The starting design is a 70-residue minibinder aimed at a RimJ/RimL family protein N-acetyltransferase from Alphaproteobacteria. Every structure and outcome here comes from computational prediction, and none has been measured in an experiment.

Target sequence: MFSVRIDDELELALLVPKYARQNYDIIAAEQDYLNQWLHWPKDTKSYDDLNKFAVESIKEFADGKSMTCAIVYNGAAVGCCGFNSITPTLKKALIGYWLGSEFQGKGIMTRVVKFLIQYGFDELGLEKIETAHAVGNVPSQKVILAAGFEQEGVIKNAENLHGKIVDHVIYGICK

Starting design: MKRRRASKEFASFFLDADLKKLRSGKVSEEDLEDYLYVLRIIEEQLEKNNDNDDDDDDEEEEELKRRRFF

The binder leans mainly on two helices. The first lays F10, F13 and F14 on a largely hydrophobic surface that includes the target's F2, F61, M67, Y119 and L124. The second sets V38 and I42 against the target's F2, I58 and F61, with salt bridges to target K18 at one end and hydrogen bonds to target D63 at the other. A third helix leads to a tail whose F69 and F70 reach the target's Y97.

## Trial 1: F10L and A11I

This pair in the first helix is predicted to be strongly advantageous. Binder L10 keeps the phenylalanine's contacts with target F61, M67 and L124, trading I86 for G64 and Y119. Binder I11 packs against target F61, which alanine only grazed, and the binder's M1 settles onto target P88 and K91. A flexible leucine beside a larger neighbor may fit this surface better, though neither edit can be credited alone. Both go into the working design.

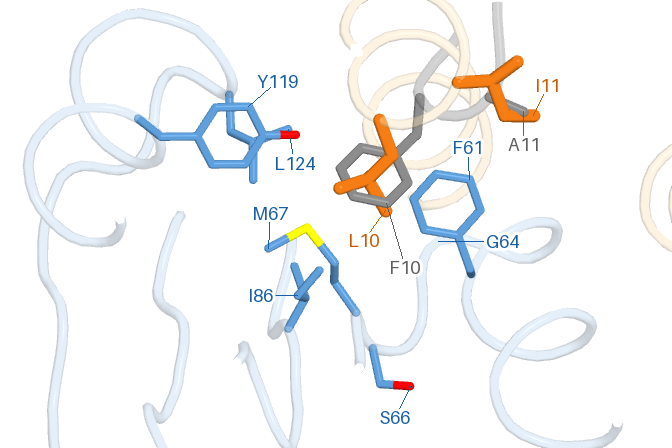
F10L and A11I near target F61, M67, Y119 and L124, with old side chains in gray, new ones in orange and target residues in blue. These views use one predicted model apiece and draw its polar contacts as dashes; some don't hold up in repeat predictions, and the text doesn't count them.

## Trial 2: F14Y and F69R

Computed binding goes down with these edits. Binder Y14 touches the same target residues as F14 (F2, S3, V4, F61 and M67), but brings a hydroxyl that may be costly to bury there. In the tail, R69 stays on target F53 and adds a salt bridge to E60, while binder D34 loses its bridge to target K18. Neither edit is kept.

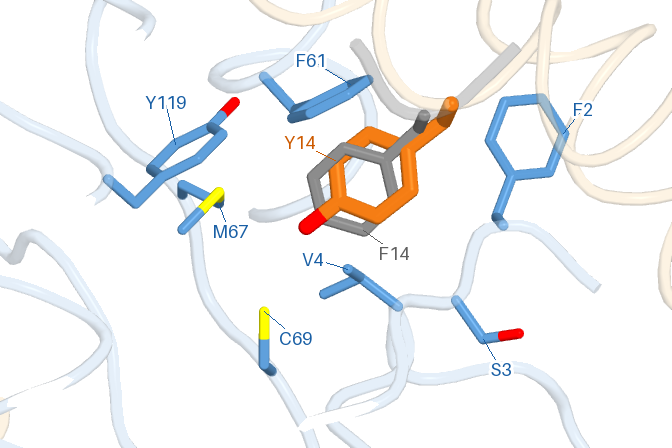
F14Y among target F2, V4, F61 and M67.

## Trial 3: F13L and Y37W

The combination is predicted to be severely damaging. In the first helix, L13 still meets target Y119 and E123 but no longer reaches V4. In the second, W37 spreads from target P17 onto V16, V55 and I58. The extra packing does not rescue the design, perhaps because the ring at position 13 matters more.

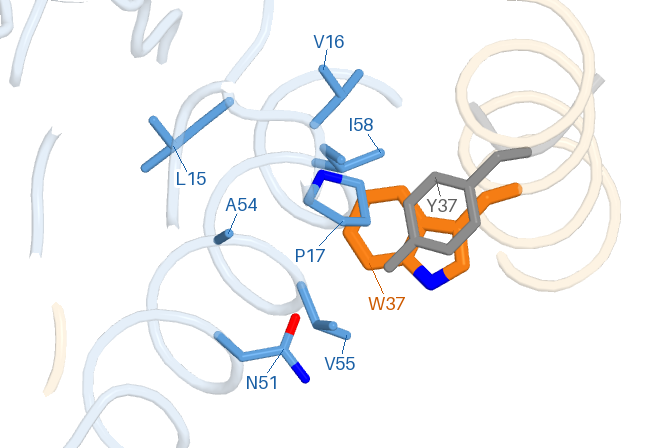
Y37W beside target V16, P17, V55 and I58.

## Trial 4: R66K and R68G

These third-helix edits are predicted to be tolerated. Binder R66 lay against target K65, and R68 made little contact. Their replacements form backbone hydrogen bonds to target H39 and W40, respectively. This end of the binder seems able to rearrange at little cost, and the working design stays unchanged.

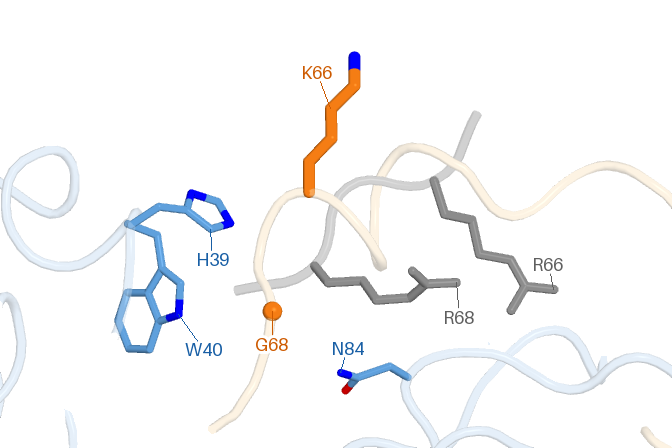
R66K and R68G near target H39, W40 and N84, with the old binder overlaid on the new pose.

## Trial 5: E9W and V38L

This pairing is computed to be unfavorable. Binder W9 packs on target E123 and L124, which glutamate hardly reached. Binder L38 adds target L14 and V16 to valine's contacts with F2 and I58, while the binder's M1 leaves target K91. Both side chains touch more of the target, so their contacts do not readily explain the decline.

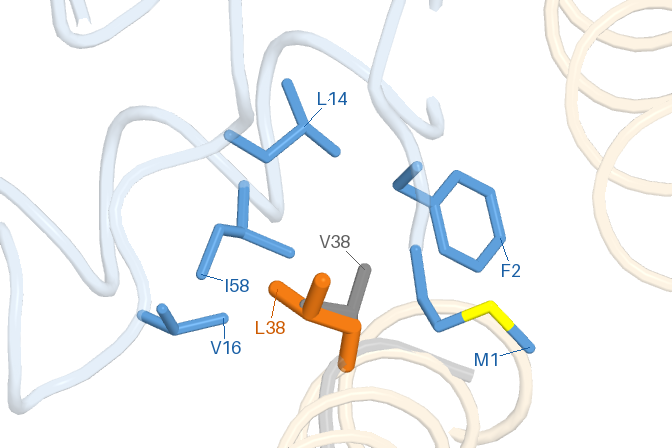
V38L among target F2, L14, V16 and I58.

## Trial 6: L10A and F14M

Computed binding falls sharply with these two edits. Binder A10 retains only target F61 from leucine's broad footprint, and M14 loses the ring's contacts with target S3 and M67. The binder's M1 also lets go of target P88 and K91. Trimming side chains a helical turn apart probably leaves the center of the interface underfilled.

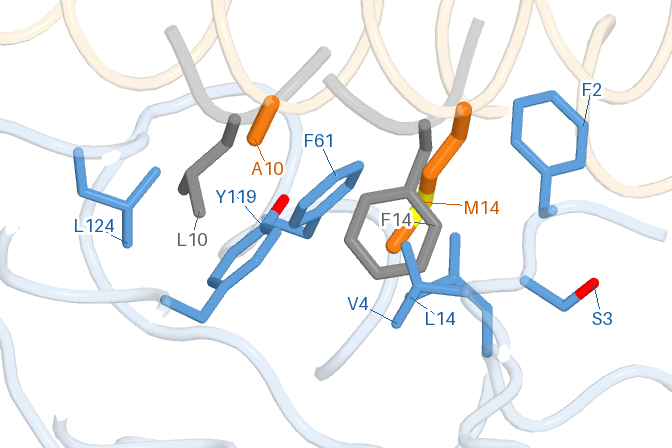
L10A and F14M near target F2, V4, F61, Y119 and L124.

## Trial 7: A6V and E9R

These edits early in the first helix are predicted to be advantageous. Where alanine only brushed target G64, binder V6 packs against G64, I86 and P88. Binder R9 lies along target L124 and hydrogen bonds to its backbone, which glutamate did not do. Valine plausibly fills a small gap, and arginine removes a negative charge near target E123. Both join the working design.

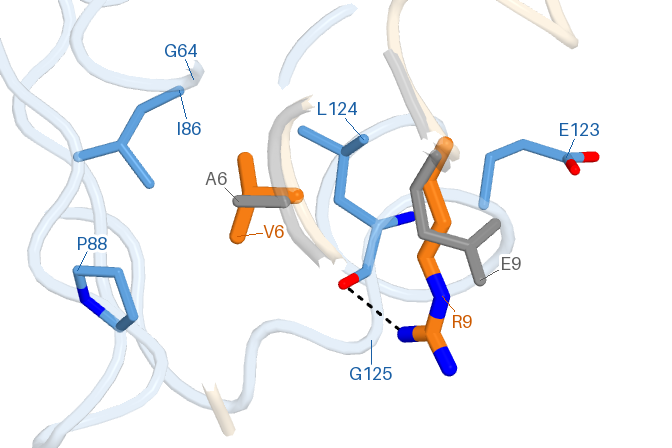
A6V and E9R near target G64, I86, P88, E123 and L124.

## Trial 8: S7P and D34A

The pair is computed to be highly unfavorable. Binder P7 rests on target G64 in place of serine's hydrogen bond to the A62 backbone, and nearby binder R3 loses its hold on G64. In the second helix, A34 touches target V16 just as aspartate did. Proline lacks the amide hydrogen a helix uses, so local distortion is a reasonable suspect.

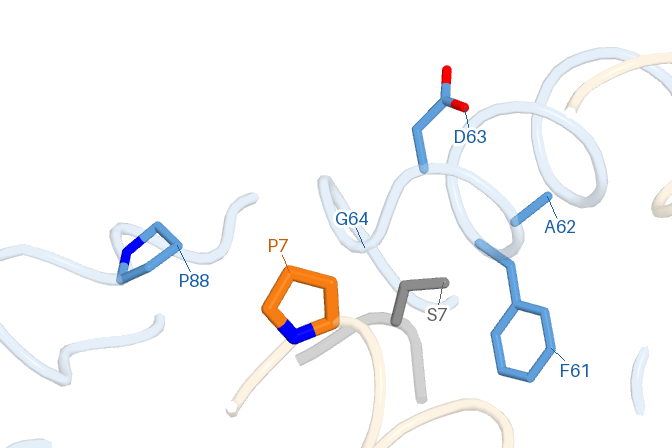
S7P beside target A62, D63 and G64.

## Trial 9: E60D and F69R

Computed binding holds about level here. Binder position 60 has no lasting target contact with either acid. In the working design, F69 now nestles among target W40, F53, Y97 and W98, whereas R69 only skims that region. Giving up so much aromatic packing for so little effect suggests that it contributes less than it appears to. Neither edit is adopted.

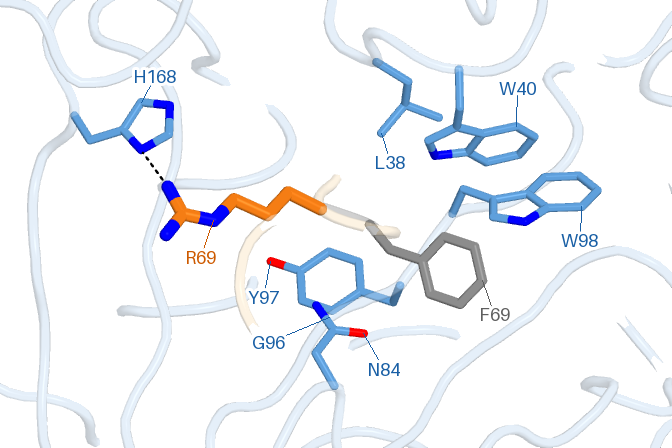
F69R near target W40, N84, Y97 and W98.

## Trial 10: R3D and F69D

Introducing these two aspartates is predicted to be damaging. In the first helix, R3 ran along target D63, G64, K65 and P88, hydrogen bonding to the backbones of G64 and I86. Binder D3 has only P88 packing and a backbone bond to D63, and D69 loses the tail's aromatic packing. A short acid near target D63 looks a poor substitute for arginine, although either edit could be responsible.

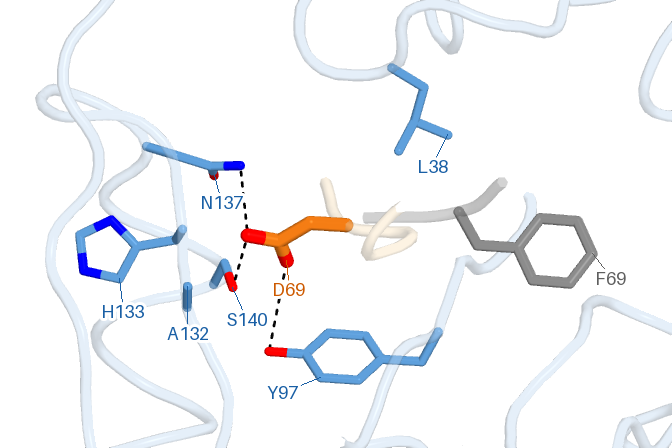
F69D near target L38, Y97 and A132, with the old binder overlaid on the new pose.

## Trial 11: F14L and V38I

With these hydrophobic swaps, computed binding goes down. Binder L14 keeps most of the ring's partners but exchanges target M67 for the target's own L14. Binder I38 extends to target L14 and V16, as leucine did in trial 5. The site may prefer a ring at position 14, a compact side chain at 38, or both.

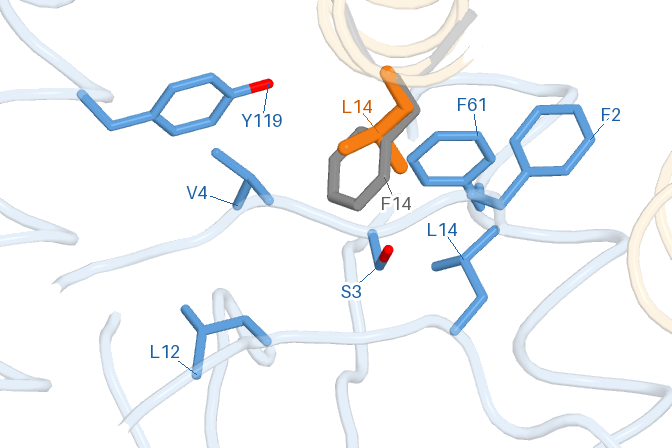
F14L among target F2, V4, L14 and F61.

## Trial 12: S7A and D34E

Both edits together are predicted to be tolerated. Binder A7 gives up the hydrogen bond to target A62, while E34 stays on target V16 and reaches K18 and its backbone. Serine's bond therefore looks dispensable, which hints that the trouble in trial 8 came from proline itself or from losing the acid at 34. The working design is unchanged.

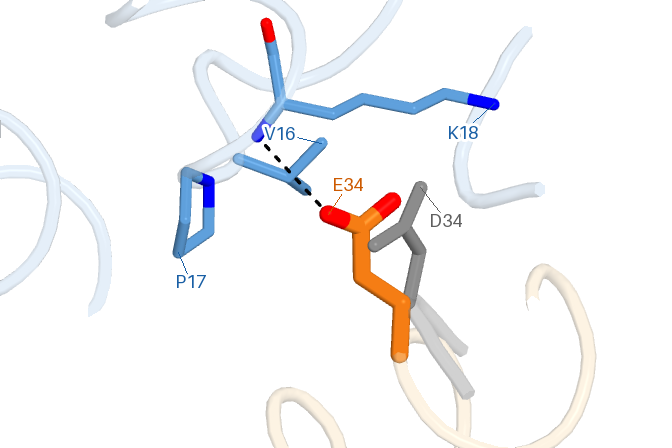
D34E beside target V16, P17 and K18.

## Trial 13: L64A and F69R

This combination is computed to be neutral. Binder position 64, in the third helix, has no stable target contact before or after. R69 again sheds phenylalanine's packing, and binder F70 picks up target W98. The tail appears forgiving, but these edits are not carried forward.

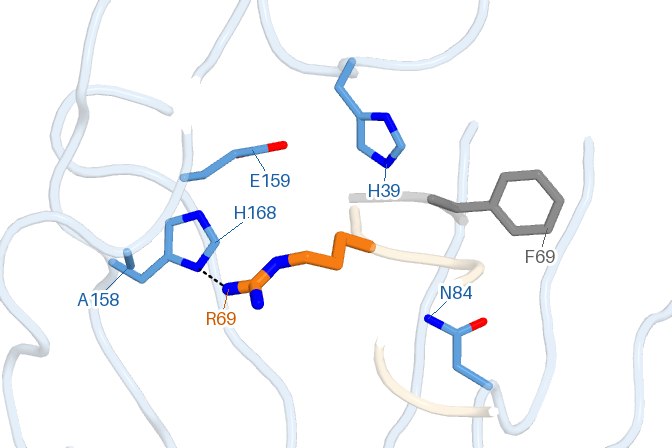
F69R near target H39, N84 and H168, with the old binder overlaid on the new pose.

## Trial 14: A17I and F69R

Computed binding goes up with this pair. In the first helix, I17 packs on target V4, where alanine merely grazed S3. R69 makes only glancing contact, binder E30 gains a salt bridge to target K18, and binder I11 comes off target F61. Since F69R made little difference in trials 9 and 13, the added hydrophobic contact at 17 is the likelier cause, though it is never tested alone. The working design takes both edits.

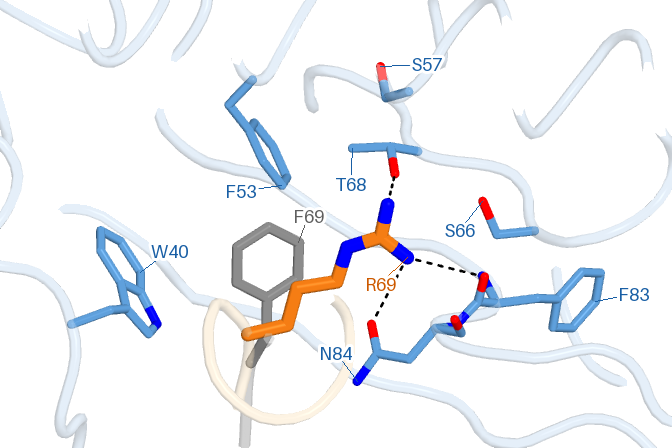
F69R near target W40, F53 and N84.

## Trial 15: L39G and R67Y

These edits are predicted to be tolerated. In the second helix, position 39 is only marginally in touch with target F2 as either leucine or glycine. In the third, Y67 makes a backbone hydrogen bond to target H39, which arginine only brushed. Neither side chain seems to carry the interface, and neither edit is kept.

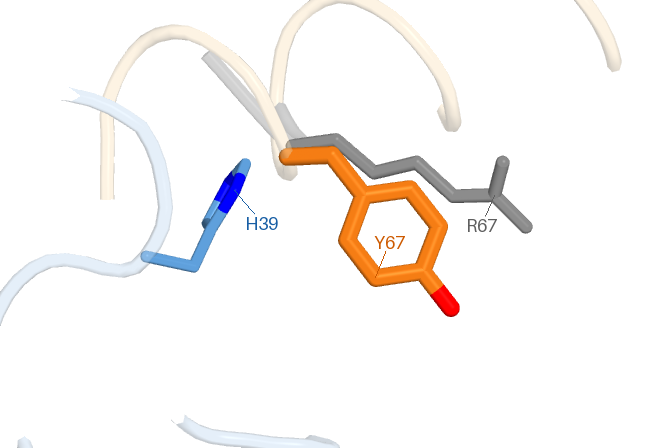
R67Y beside target H39.

## Trial 16: F14G and F70L

The two edits are predicted to be heavily damaging. Binder G14 loses the ring's packing on target F2, V4, F61 and M67, while L70 keeps target G96 and Y97 but drops L38. The whole binder shifts, separating its L10 from target Y119 and its M1 from target P88. An emptied central site, together with glycine's weak helix preference, is the most plausible explanation.

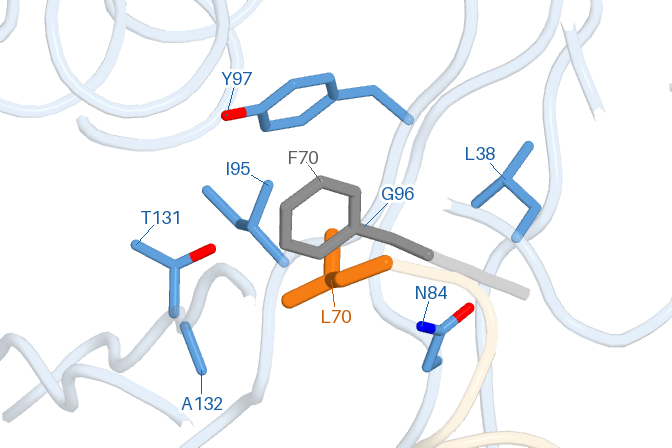
F70L near target L38, G96 and Y97.

## Trial 17: F13L and Y37F

Computed binding drops steeply with this pair. Binder L13 again falls short of target V4, while F37 keeps target P17 and adds I58. The salt bridges from binder E30 and D34 to target K18 disappear. Trial 3 shares F13L and an equally large loss, which points toward position 13, although both trials also remove the tyrosine at 37.

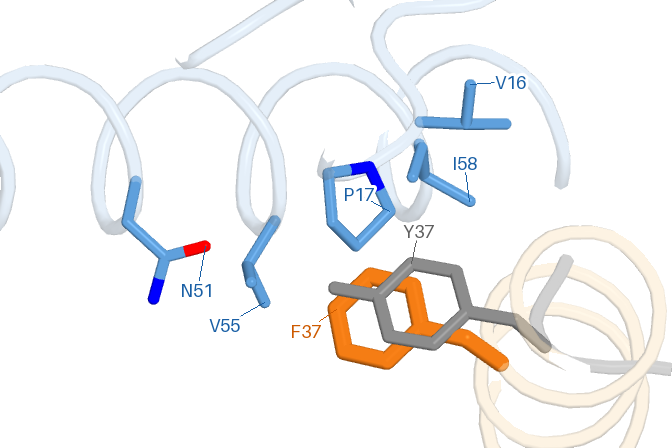
Y37F beside target V16, P17, V55 and I58.

## What this target wants

The best design is the one from trial 14, carrying A6V, E9R, F10L, A11I, A17I and F69R. Its interface is confidently modelled, and its predicted binding is far better than the starting design's.

Final design: MKRRRVSKRLISFFLDIDLKKLRSGKVSEEDLEDYLYVLRIIEEQLEKNNDNDDDDDDEEEEELKRRRRF

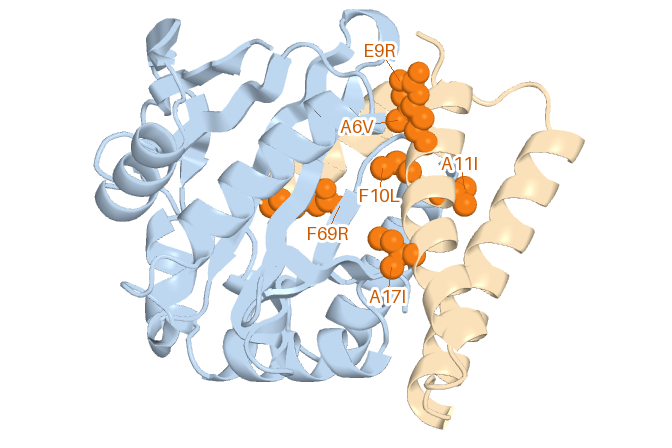
The final complex, with the target in pale blue, the binder in pale orange and side chains that differ from the start as orange spheres.

The predictions favor a closely fitted hydrophobic face on the first helix, though paired edits leave individual contributions uncertain. Binder L10 and F14 cover the patch around target F61 and M67, F13 spans target V4 and Y119, and V6 and I17 fill the edges. Arginines at binder positions 3 and 9 suit the flanks, where they reach target backbone near acidic residues. On the second helix, the favored arrangement keeps a compact V38 against target F2 and I58, Y37 on target P17, and acids facing target K18.

The predictions argue against shrinking binder position 10 to alanine, replacing the phenylalanine at 13 or 14, enlarging 38, or placing proline at 7 or aspartate at 3. The third helix and position 69 look more permissive, and extra contacts alone do not reliably raise computed binding.